The surface to be covered belongs to an anti-sigma factor antagonist. It is made mostly of helix faces, with loops at the edge and a little strand. The binder is a nanobody, which reaches its target mainly through three loops, CDR1, CDR2 and CDR3. Every structure and every binding effect described here is computed, not measured, and may turn out to be mistaken.

Target, anti-sigma factor antagonist: MDEWRLNKETVRMELNVERDGGTVVVGAGERIDGTNAREFQSALEDAIEETDRAVILDLADLTYISSAGLRAILMTARSLRRQDAALAVCSLTDSVREVFEISGFNQIIPVHSSRDDAVNALNG

Binder, the first parent: EVQLVESGGGLVQPGGSLRLSCTTSTSLLDIDLLGWYRQAPGKQRELVASITYRGSTNYADSMKGRFTISRDNARNTVFLEMNNLTTEDTAVYYCNALLYEDVDVPVNYWGQGTQVTVSS

A model of the two together, with the target as the first chain:
Amino acid sequence: MDEWRLNKETVRMELNVERDGGTVVVGAGERIDGTNAREFQSALEDAIEETDRAVILDLADLTYISSAGLRAILMTARSLRRQDAALAVCSLTDSVREVFEISGFNQIIPVHSSRDDAVNALNG
Amino acid sequence: EVQLVESGGGLVQPGGSLRLSCTTSTSLLDIDLLGWYRQAPGKQRELVASITYRGSTNYADSMKGRFTISRDNARNTVFLEMNNLTTEDTAVYYCNALLYEDVDVPVNYWGQGTQVTVSS
Repeated sequence: MDEWRLNKETVRMELNVERDGGTVVVGAGERIDGTNAREFQSALEDAIEETDRAVILDLADLTYISSAGLRAILMTARSLRRQDAALAVCSLTDSVREVFEISGFNQIIPVHSSRDDAVNALNG
Repeated sequence: EVQLVESGGGLVQPGGSLRLSCTTSTSLLDIDLLGWYRQAPGKQRELVASITYRGSTNYADSMKGRFTISRDNARNTVFLEMNNLTTEDTAVYYCNALLYEDVDVPVNYWGQGTQVTVSS
């Protein structure tokens, strides 16, 4: 059996999705890199409905994110602008926070210390 | 590629006011961060104000309370309202658009600048 074909056919990213009205909170796993970033973006986009106005990406479990993963977040944020909605991230681990800060990504995507803070900021 | 055109500069007396405008060749919603910078003779270019697509603003400390950045998405225009001007505000003012072409590739686009001169 070819390991490449098996991995491609069996890999499916599951995101934790919690919705309350026009707010959706999406949780991601431990690692987003070049091998799964496209699936992450697809799963994130599938979790978002046209009536959602606030999308919170809870990254408490995320310990590694590549440039491809950050691009997925950026593209999602840009898409949400067109439906008059916003994306924020919360609960960054120290390693991922450093990546956001070095790239300047935190200047364009709101970062909050907790889920509650993110919810209050987007709905306030 | 984003093209930016500033207007509204000119000569004004101390204590006066000016409103700068910047029109963009693309929708403001396609730009990650909009801003105004200035460069006085012999000095480095410095941030004056920036504004996100949701309208959240950031100002350099020396401009707080005197300068207001705003945006009109329908007209692809960003503004800088300048009040209570002093001779220290004399500079070329530049409109800026920041776009991430990739997360590792922040690209700044600049206008040609508009001269503001505060002189009695």

Residues are numbered sequentially along each chain, so the nanobody numbers follow no antibody scheme. On the target, the patch combines greasy residues (Leu70, Leu74, Phe105, Ile108) with positively charged ones (Arg71, Arg78, Arg81). Asp84, Ala85, Ala86 and Pro110 lie in its loops and strand. A binder therefore has both oil and charge to answer. Each design below changes the parent, which is the best design so far.

## Y53S

I would like to ask, if you don't mind, whether Y53S is bad news for the predicted binding of the binder.

No, neither good nor bad: predicted affinity stays about the same, and the parent is kept. Position 53 is in CDR2, and the mutation swaps a large aromatic side chain for a tiny polar one. The model finds no dependable placement on the target for either version, so there are no contacts to compare and the result goes unexplained.

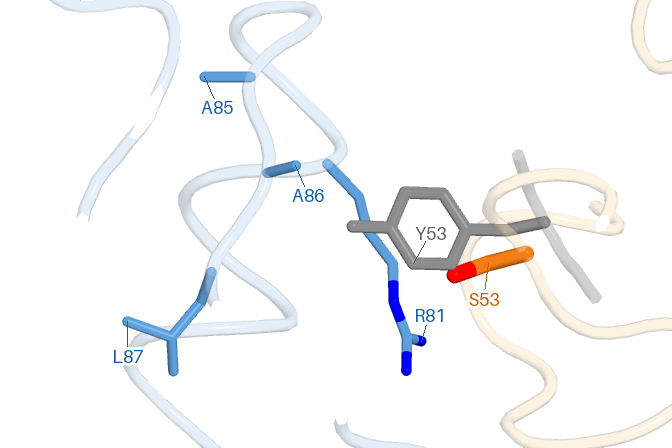
Close-up of Y53S near target residues Arg81, Ala85 and Ala86, with the old side chain gray, the new one orange and the target blue. Only one of the repeated predictions is pictured each time, with dashes for its possible hydrogen bonds; the text goes by what most predictions agree on, which may be fewer bonds.

## L99I

Hey, L99I: good idea or bad idea for binding?

Good idea; affinity is predicted to rise by a large margin, and Ile99 is carried forward. The residue sits in CDR3. The parent has no reliable pose, while the new design has one, in which Ile99 only grazes target Arg78. Leucine and isoleucine are equally greasy and equal in size, so so slight a contact does not account for the gain. Perhaps the different branching suits the shape of the loop.

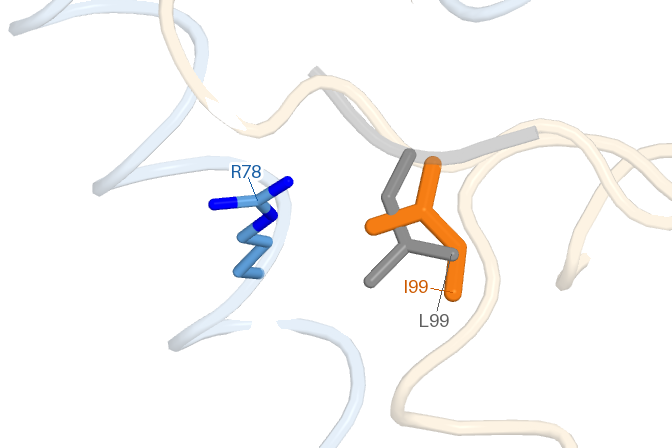
Close-up of L99I beside target residue Arg78.

## L33K + S56D + Y100N

Is the trio L33K + S56D + Y100N harmful or helpful?

Harmful, apparently: predicted binding falls far below the parent, which stays. In the parent, Leu33 of CDR1 lies against target Gln107 and Ile108, and Ser56 of CDR2 just reaches Pro110. Tyr100 of CDR3 does much more. Its backbone hydrogen-bonds to Arg78, its side chain hydrogen-bonds to the backbone of Ser103 and Gly104, and its ring rests on Phe105 and Ile108. With all three changed, no trustworthy pose remains. Putting charge or polarity where greasy side chains sat probably hurts, but the blame cannot be divided.

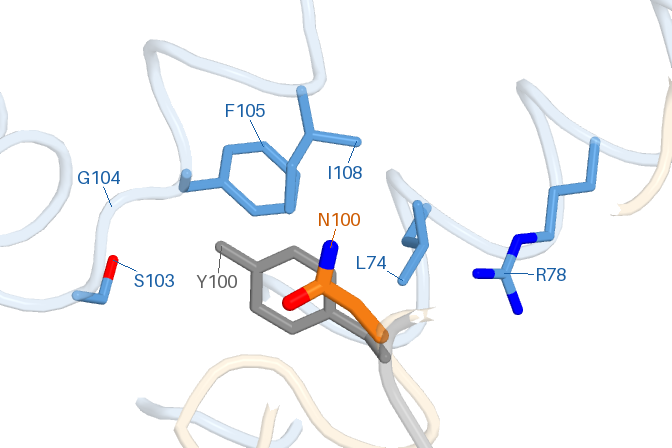
Close-up of Y100N near target residues Arg78, Ser103, Gly104, Phe105 and Ile108.

## I99G

Does the I99G variant represent an improvement in predicted binding to the target?

No, a regression, and a large one by prediction; Ile99 stays. Glycine removes the whole side chain from this CDR3 position, and the model loses its grip on the complex. The parent's Ile99 has only its light touch on target Arg78 to lose, so the contact alone hardly explains the fall. Glycine also makes a backbone more flexible, and a looser CDR3 may be the larger cost.

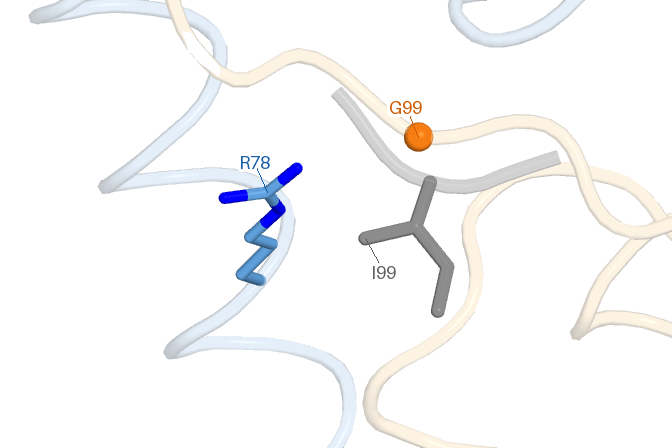
Close-up of I99G beside target residue Arg78.

## Y100V

May I ask whether Y100V, made alone, is bad news for the predicted binding of the binder?

Yes, it's bad news: the predicted loss is large, and the parent keeps Tyr100. Here nothing else changes, so the loss belongs to this CDR3 position. Valine is greasy but small, with neither a ring to cover target Phe105 and Ile108 nor a hydroxyl to hydrogen-bond with the backbone of Ser103 and Gly104. Losing both at once is the likely reason that no dependable pose survives.

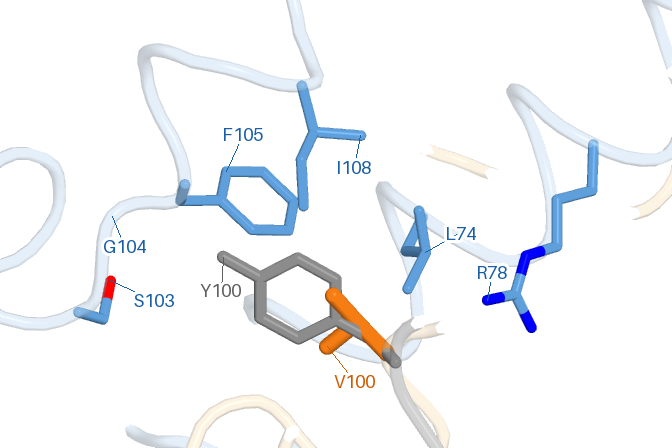
Close-up of Y100V near target residues Arg78, Ser103, Gly104, Phe105 and Ile108.

## I31V + Y100R + D102Q

Hey, I31V + Y100R + D102Q: good idea or bad idea for binding?

Bad idea; binding is predicted to drop sharply, and the parent stands. Ile31 in CDR1 merely skims target Arg81, and valine is a close relative. The CDR3 mutations are more drastic. Tyr100 gives up its ring and hydroxyl for a positive charge, and Asp102 gives up the negative charge that forms a salt bridge with Arg71. The pose is lost. Arginine at 100 would face a target already rich in arginine, so repulsion may contribute, though the three effects cannot be separated.

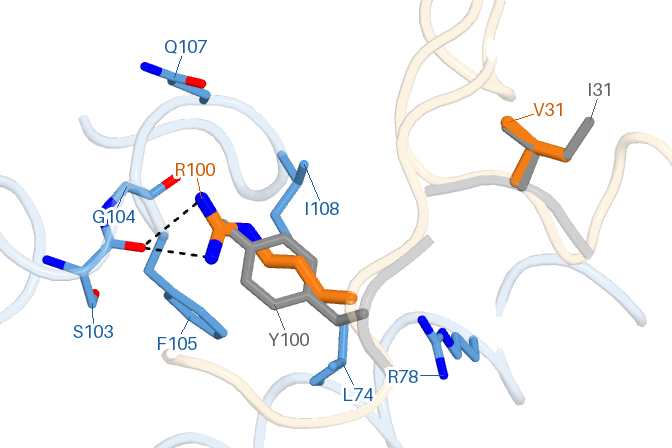
Close-up of Y100R and I31V near target residues Arg78, Ser103, Phe105 and Ile108.

## Y53T + R54K + I99T

Is Y53T + R54K + I99T harmful or helpful?

Harmful, apparently, with a large predicted loss; none of the three is kept. In the parent's CDR2, the Tyr53 side chain packs against target Arg81 and Asp84 and hydrogen-bonds to Asp84 and to the backbone of Arg81. Its neighbor Arg54 hydrogen-bonds to the backbone of target Arg53 and lies on Ala86. Ile99 grazes Arg78. The variant has no reliable pose. Threonine is much smaller than tyrosine, so lost coverage at 53 is one plausible cause among three.

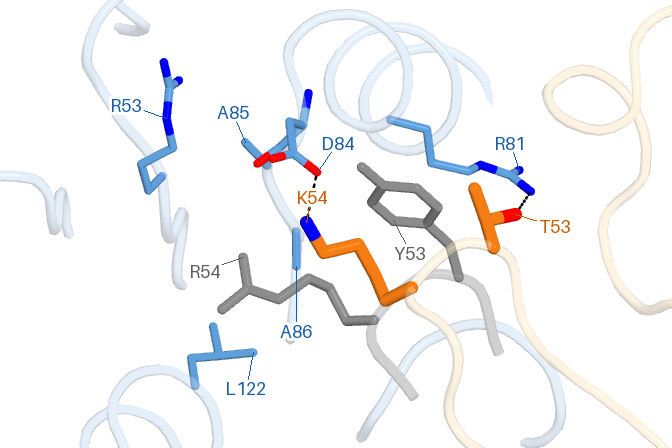
Close-up of R54K and Y53T near target residues Arg53, Arg81, Asp84 and Ala86.

## V103N

Does the V103N variant represent an improvement in predicted binding to the target?

No, a regression: predicted binding is far worse, and Val103 remains. This CDR3 residue nestles among target Ser67, Leu70, Arg71 and Phe105, a largely greasy setting. Asparagine is close to valine in size but polar, and the pose disappears with this single mutation. The likely cost is burying a polar group where oil fits better.

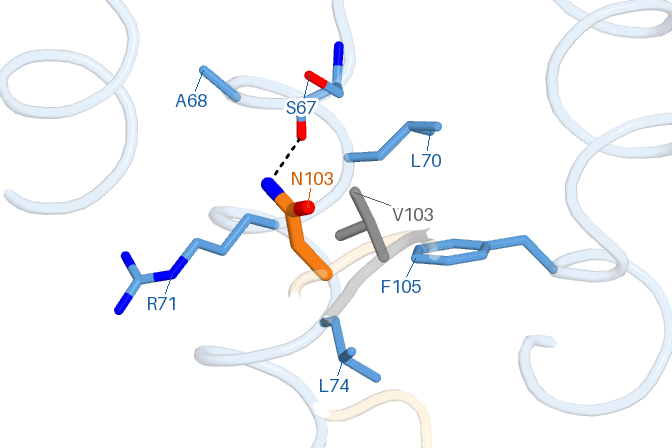
Close-up of V103N near target residues Ser67, Leu70, Arg71 and Phe105.

## I31V + Y53D + D102S

Would I31V + Y53D + D102S, if you don't mind my asking, be bad news for the predicted binding of the binder?

No, neither good nor bad: it is predicted to bind about as well as the parent, which is retained. This time the pose holds. Asp53 gives up tyrosine's hydrogen bonds and its packing on target Asp84, but still packs on Arg81 and forms a salt bridge with it. Val31 gains a backbone hydrogen bond to Arg81, and Leu29 now leans on Arg81 too. Against that, Ser102 has no lasting contact where Asp102 paired with Arg71, and Arg54 loses its bond to the backbone of Arg53. Gains and losses seem to offset each other.

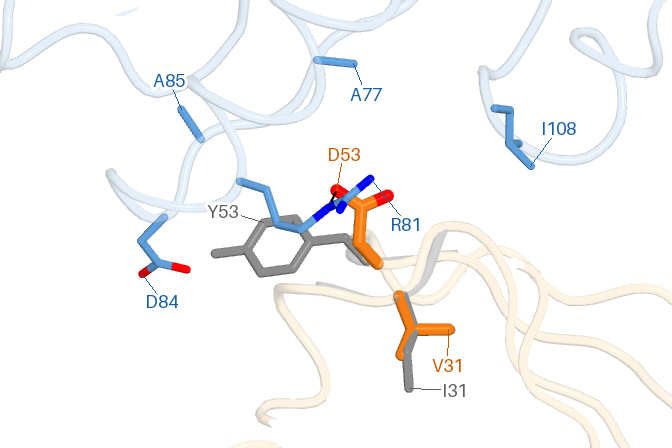
Close-up of Y53D and I31V near target residues Arg81, Asp84 and Ala85.

## D32N

Hey, D32N: good idea or bad idea for binding?

Bad idea; binding is predicted to drop a long way, so Asp32 stays. In the parent this CDR1 residue forms salt bridges with target Arg78 and Arg81 and packs on Ile108. Asparagine has nearly the same size and shape but no charge, and no trustworthy pose is left. With so little else altered, the missing negative charge is the natural suspect.

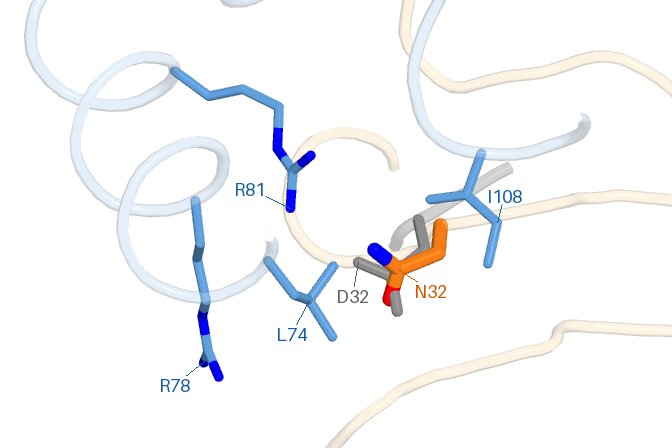
Close-up of D32N near target residues Arg78, Arg81 and Ile108.

## Y53M

Is Y53M harmful or helpful?

Harmful, apparently, and by a wide predicted margin; the parent keeps Tyr53. Methionine is long and greasy, so it could still cover some surface in CDR2. It cannot replace tyrosine's side-chain hydrogen bonds to target Asp84 and to the backbone of Arg81, which may be why the model finds no settled pose.

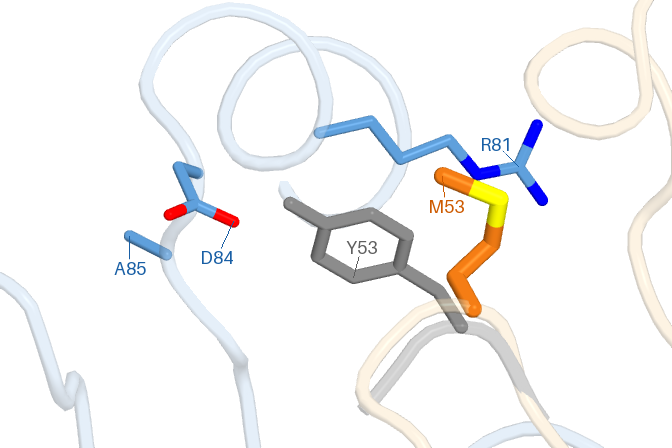
Close-up of Y53M near target residues Arg81, Asp84 and Ala85.

## T52L

Does the T52L variant represent an improvement in predicted binding to the target?

Yes, an improvement, and a large one by prediction; Leu52 joins Ile99 in the new parent. Thr52, in CDR2, packs on target Ile108. Leucine keeps that contact and extends to Pro110. Leu33 loses its packing on Gln107 and Ile108 in this pose, yet the balance is still favorable. A larger, greasier side chain probably suits this greasy corner better.

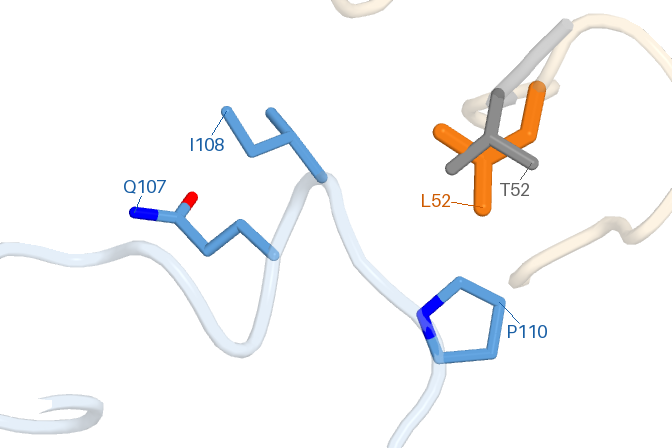
Close-up of T52L near target residues Gln107, Ile108 and Pro110.

## L29W

Might I ask whether L29W is bad news for the predicted binding of the binder?

Yes, it's bad news: predicted binding is plainly worse, though not a collapse, and Leu29 stays. The contacts alone would not suggest this. The backbone of this CDR1 residue keeps its hydrogen bond to target Arg81, and the tryptophan side chain even adds packing on the same arginine. The bulk of the new ring may strain its surroundings, but nothing in the contacts shows it.

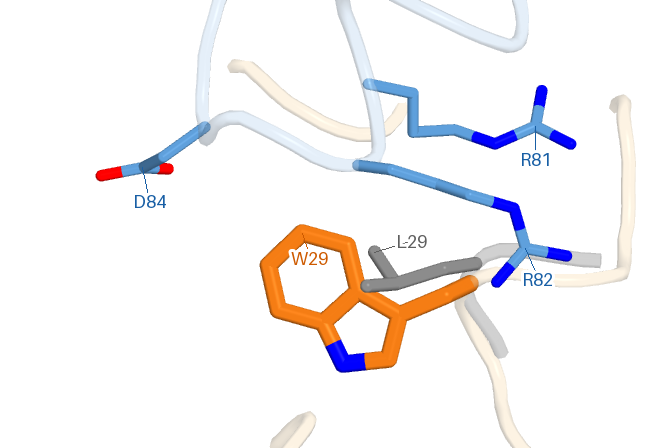
Close-up of L29W near target residues Arg81, Arg82 and Asp84.

## I31P

Hey, I31P: good idea or bad idea for binding?

Bad idea; affinity is predicted to fall heavily, and Ile31 is retained. Position 31 itself touches target Arg81 as faintly as before. The differences are next door in CDR1: Leu29 loses its backbone hydrogen bond to Arg81, while Asp30 gains one but drops its salt bridge with Arg82. Proline restricts the backbone, so a reshaped loop is a reasonable guess.

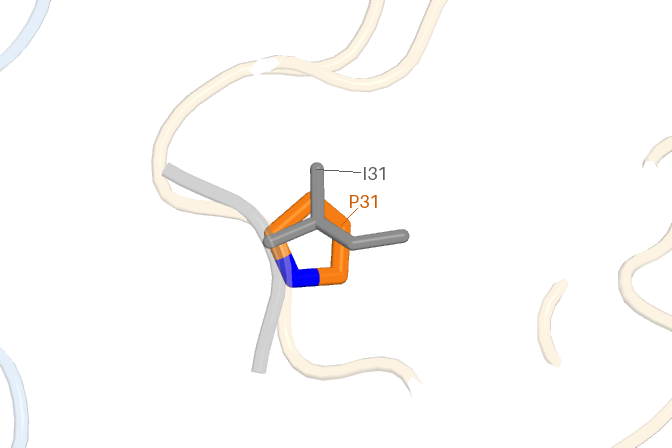
Close-up of I31P, with no target residue close enough to be drawn.

## I31N + Y100W + D102W

Is I31N + Y100W + D102W harmful or helpful?

Harmful, apparently: the predicted loss is large, and the parent is unchanged. Tryptophan at 100 keeps an aromatic ring but lacks tyrosine's hydroxyl, which hydrogen-bonds to the backbone of target Ser103 and Gly104. Tryptophan at 102 removes the charge that pairs with Arg71, and Asn31 replaces a greasy residue that only brushes Arg81. No dependable pose results. Poor fit of two bulky rings is a possible cause, but the mutations are not tested separately.

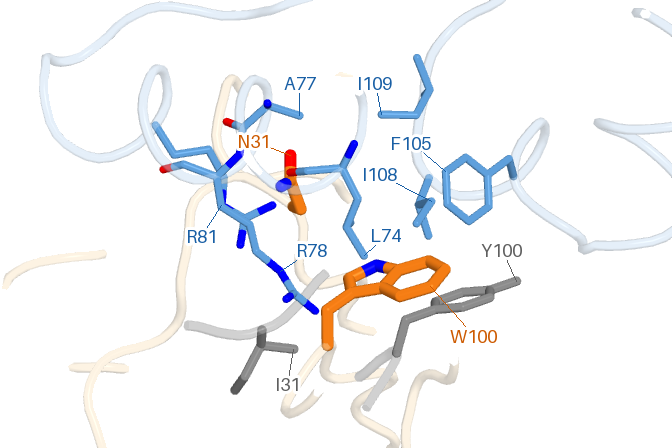
Close-up of Y100W and I31N, laid onto the earlier design's pose, near target residues Arg78, Arg81, Phe105 and Ile108.

## Y53H + E101L + N108H

Does the Y53H + E101L + N108H variant represent an improvement in predicted binding to the target?

Yes, an improvement, of plain size by prediction, and all three mutations enter the parent. Tyr53 packs on target Arg81 and Asp84 and hydrogen-bonds to Asp84. His53 keeps the packing on Arg81, and its side chain hydrogen-bonds to the backbone of Ala85 instead. Histidine is smaller but still aromatic and polar, which may let it fill a similar role. Positions 101 and 108, both in CDR3, have no lasting target contact before or after. Which mutation brings the gain remains open.

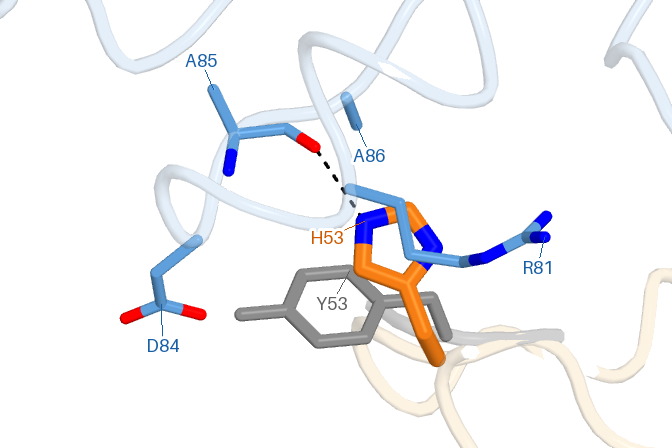
Close-up of Y53H near target residues Arg81, Asp84, Ala85 and Ala86.

## R54T

Could I ask whether R54T is bad news for the predicted binding of the binder?

No, neither good nor bad: the prediction is about level, and Arg54 stays in the parent. Arg54 of CDR2 hydrogen-bonds to the backbone of target Asp84 and packs on Ala85 and Ala86. The shorter threonine keeps only the packing on Ala86, while Leu29 picks up packing on Arg81. That gain may offset part of the loss.

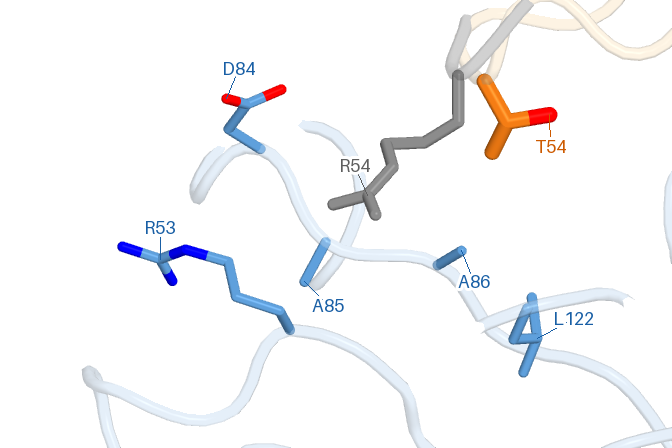
Close-up of R54T near target residues Asp84, Ala85 and Ala86.

## R54K

Hey, R54K: good idea or bad idea for binding?

Neither, really. Binding is predicted to hold steady, and the parent is not replaced. Lysine keeps the positive charge and all of arginine's contacts, adds a salt bridge with target Asp84, and again Leu29 packs on Arg81. These extras bring no predicted benefit, and the contacts do not say why.

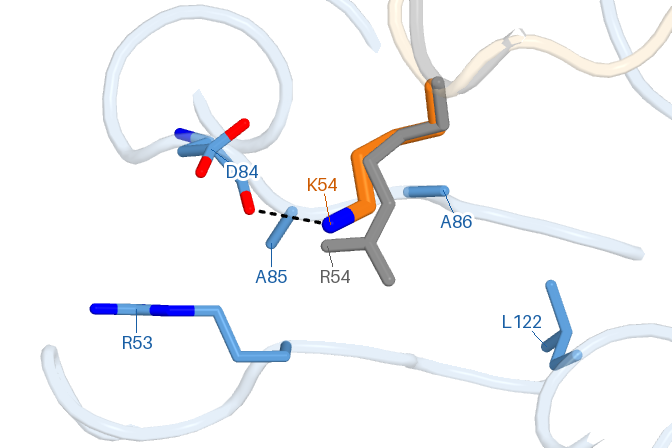
Close-up of R54K near target residues Asp84, Ala85 and Ala86.

## What this target wants from a binder

The best design overall is the one that gained Y53H + E101L + N108H, on top of L99I and T52L. It is predicted to bind far better than the first parent.

Final binder: EVQLVESGGGLVQPGGSLRLSCTTSTSLLDIDLLGWYRQAPGKQRELVASILHRGSTNYADSMKGRFTISRDNARNTVFLEMNNLTTEDTAVYYCNALIYLDVDVPVHYWGQGTQVTVSS

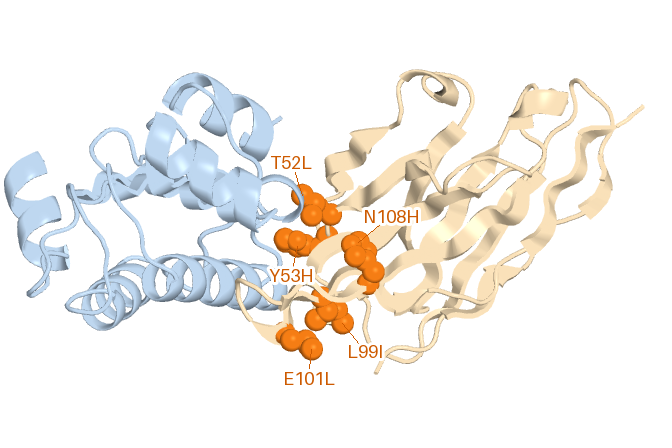
The whole final complex, with the target pale blue, the binder pale orange and the side chains that differ from the start shown as orange spheres.

The predictions favor a binder that answers both the oil and the charge of this surface. In CDR3, position 100 wants tyrosine: valine fails alone, and asparagine, arginine and tryptophan fail in company. Position 103 wants a greasy side chain such as valine, not polar asparagine. Position 99 favors isoleucine over leucine and glycine, though its contact is slight.

In CDR1, position 32 wants the negative charge of aspartate, facing target Arg78 and Arg81. Leu33 packs on Gln107 in the final complex, and a greasy residue there looks sensible, though lysine was tried only alongside other mutations. Tryptophan at 29 and proline at 31 are best avoided.

In CDR2, position 52 favors leucine against Ile108 and Pro110. Position 53 seems to want a side chain that can both pack on Arg81 and form polar contacts. Tyrosine and histidine do so, aspartate holds level in company, and methionine fails. Position 54 is forgiving, since arginine, lysine and threonine come out about even.

Asp102 pairs with Arg71, but its worth is unsettled: one combination without it holds level, and two others collapse with Tyr100 changed as well. The share of L101 and H108 in the final gain is equally unknown.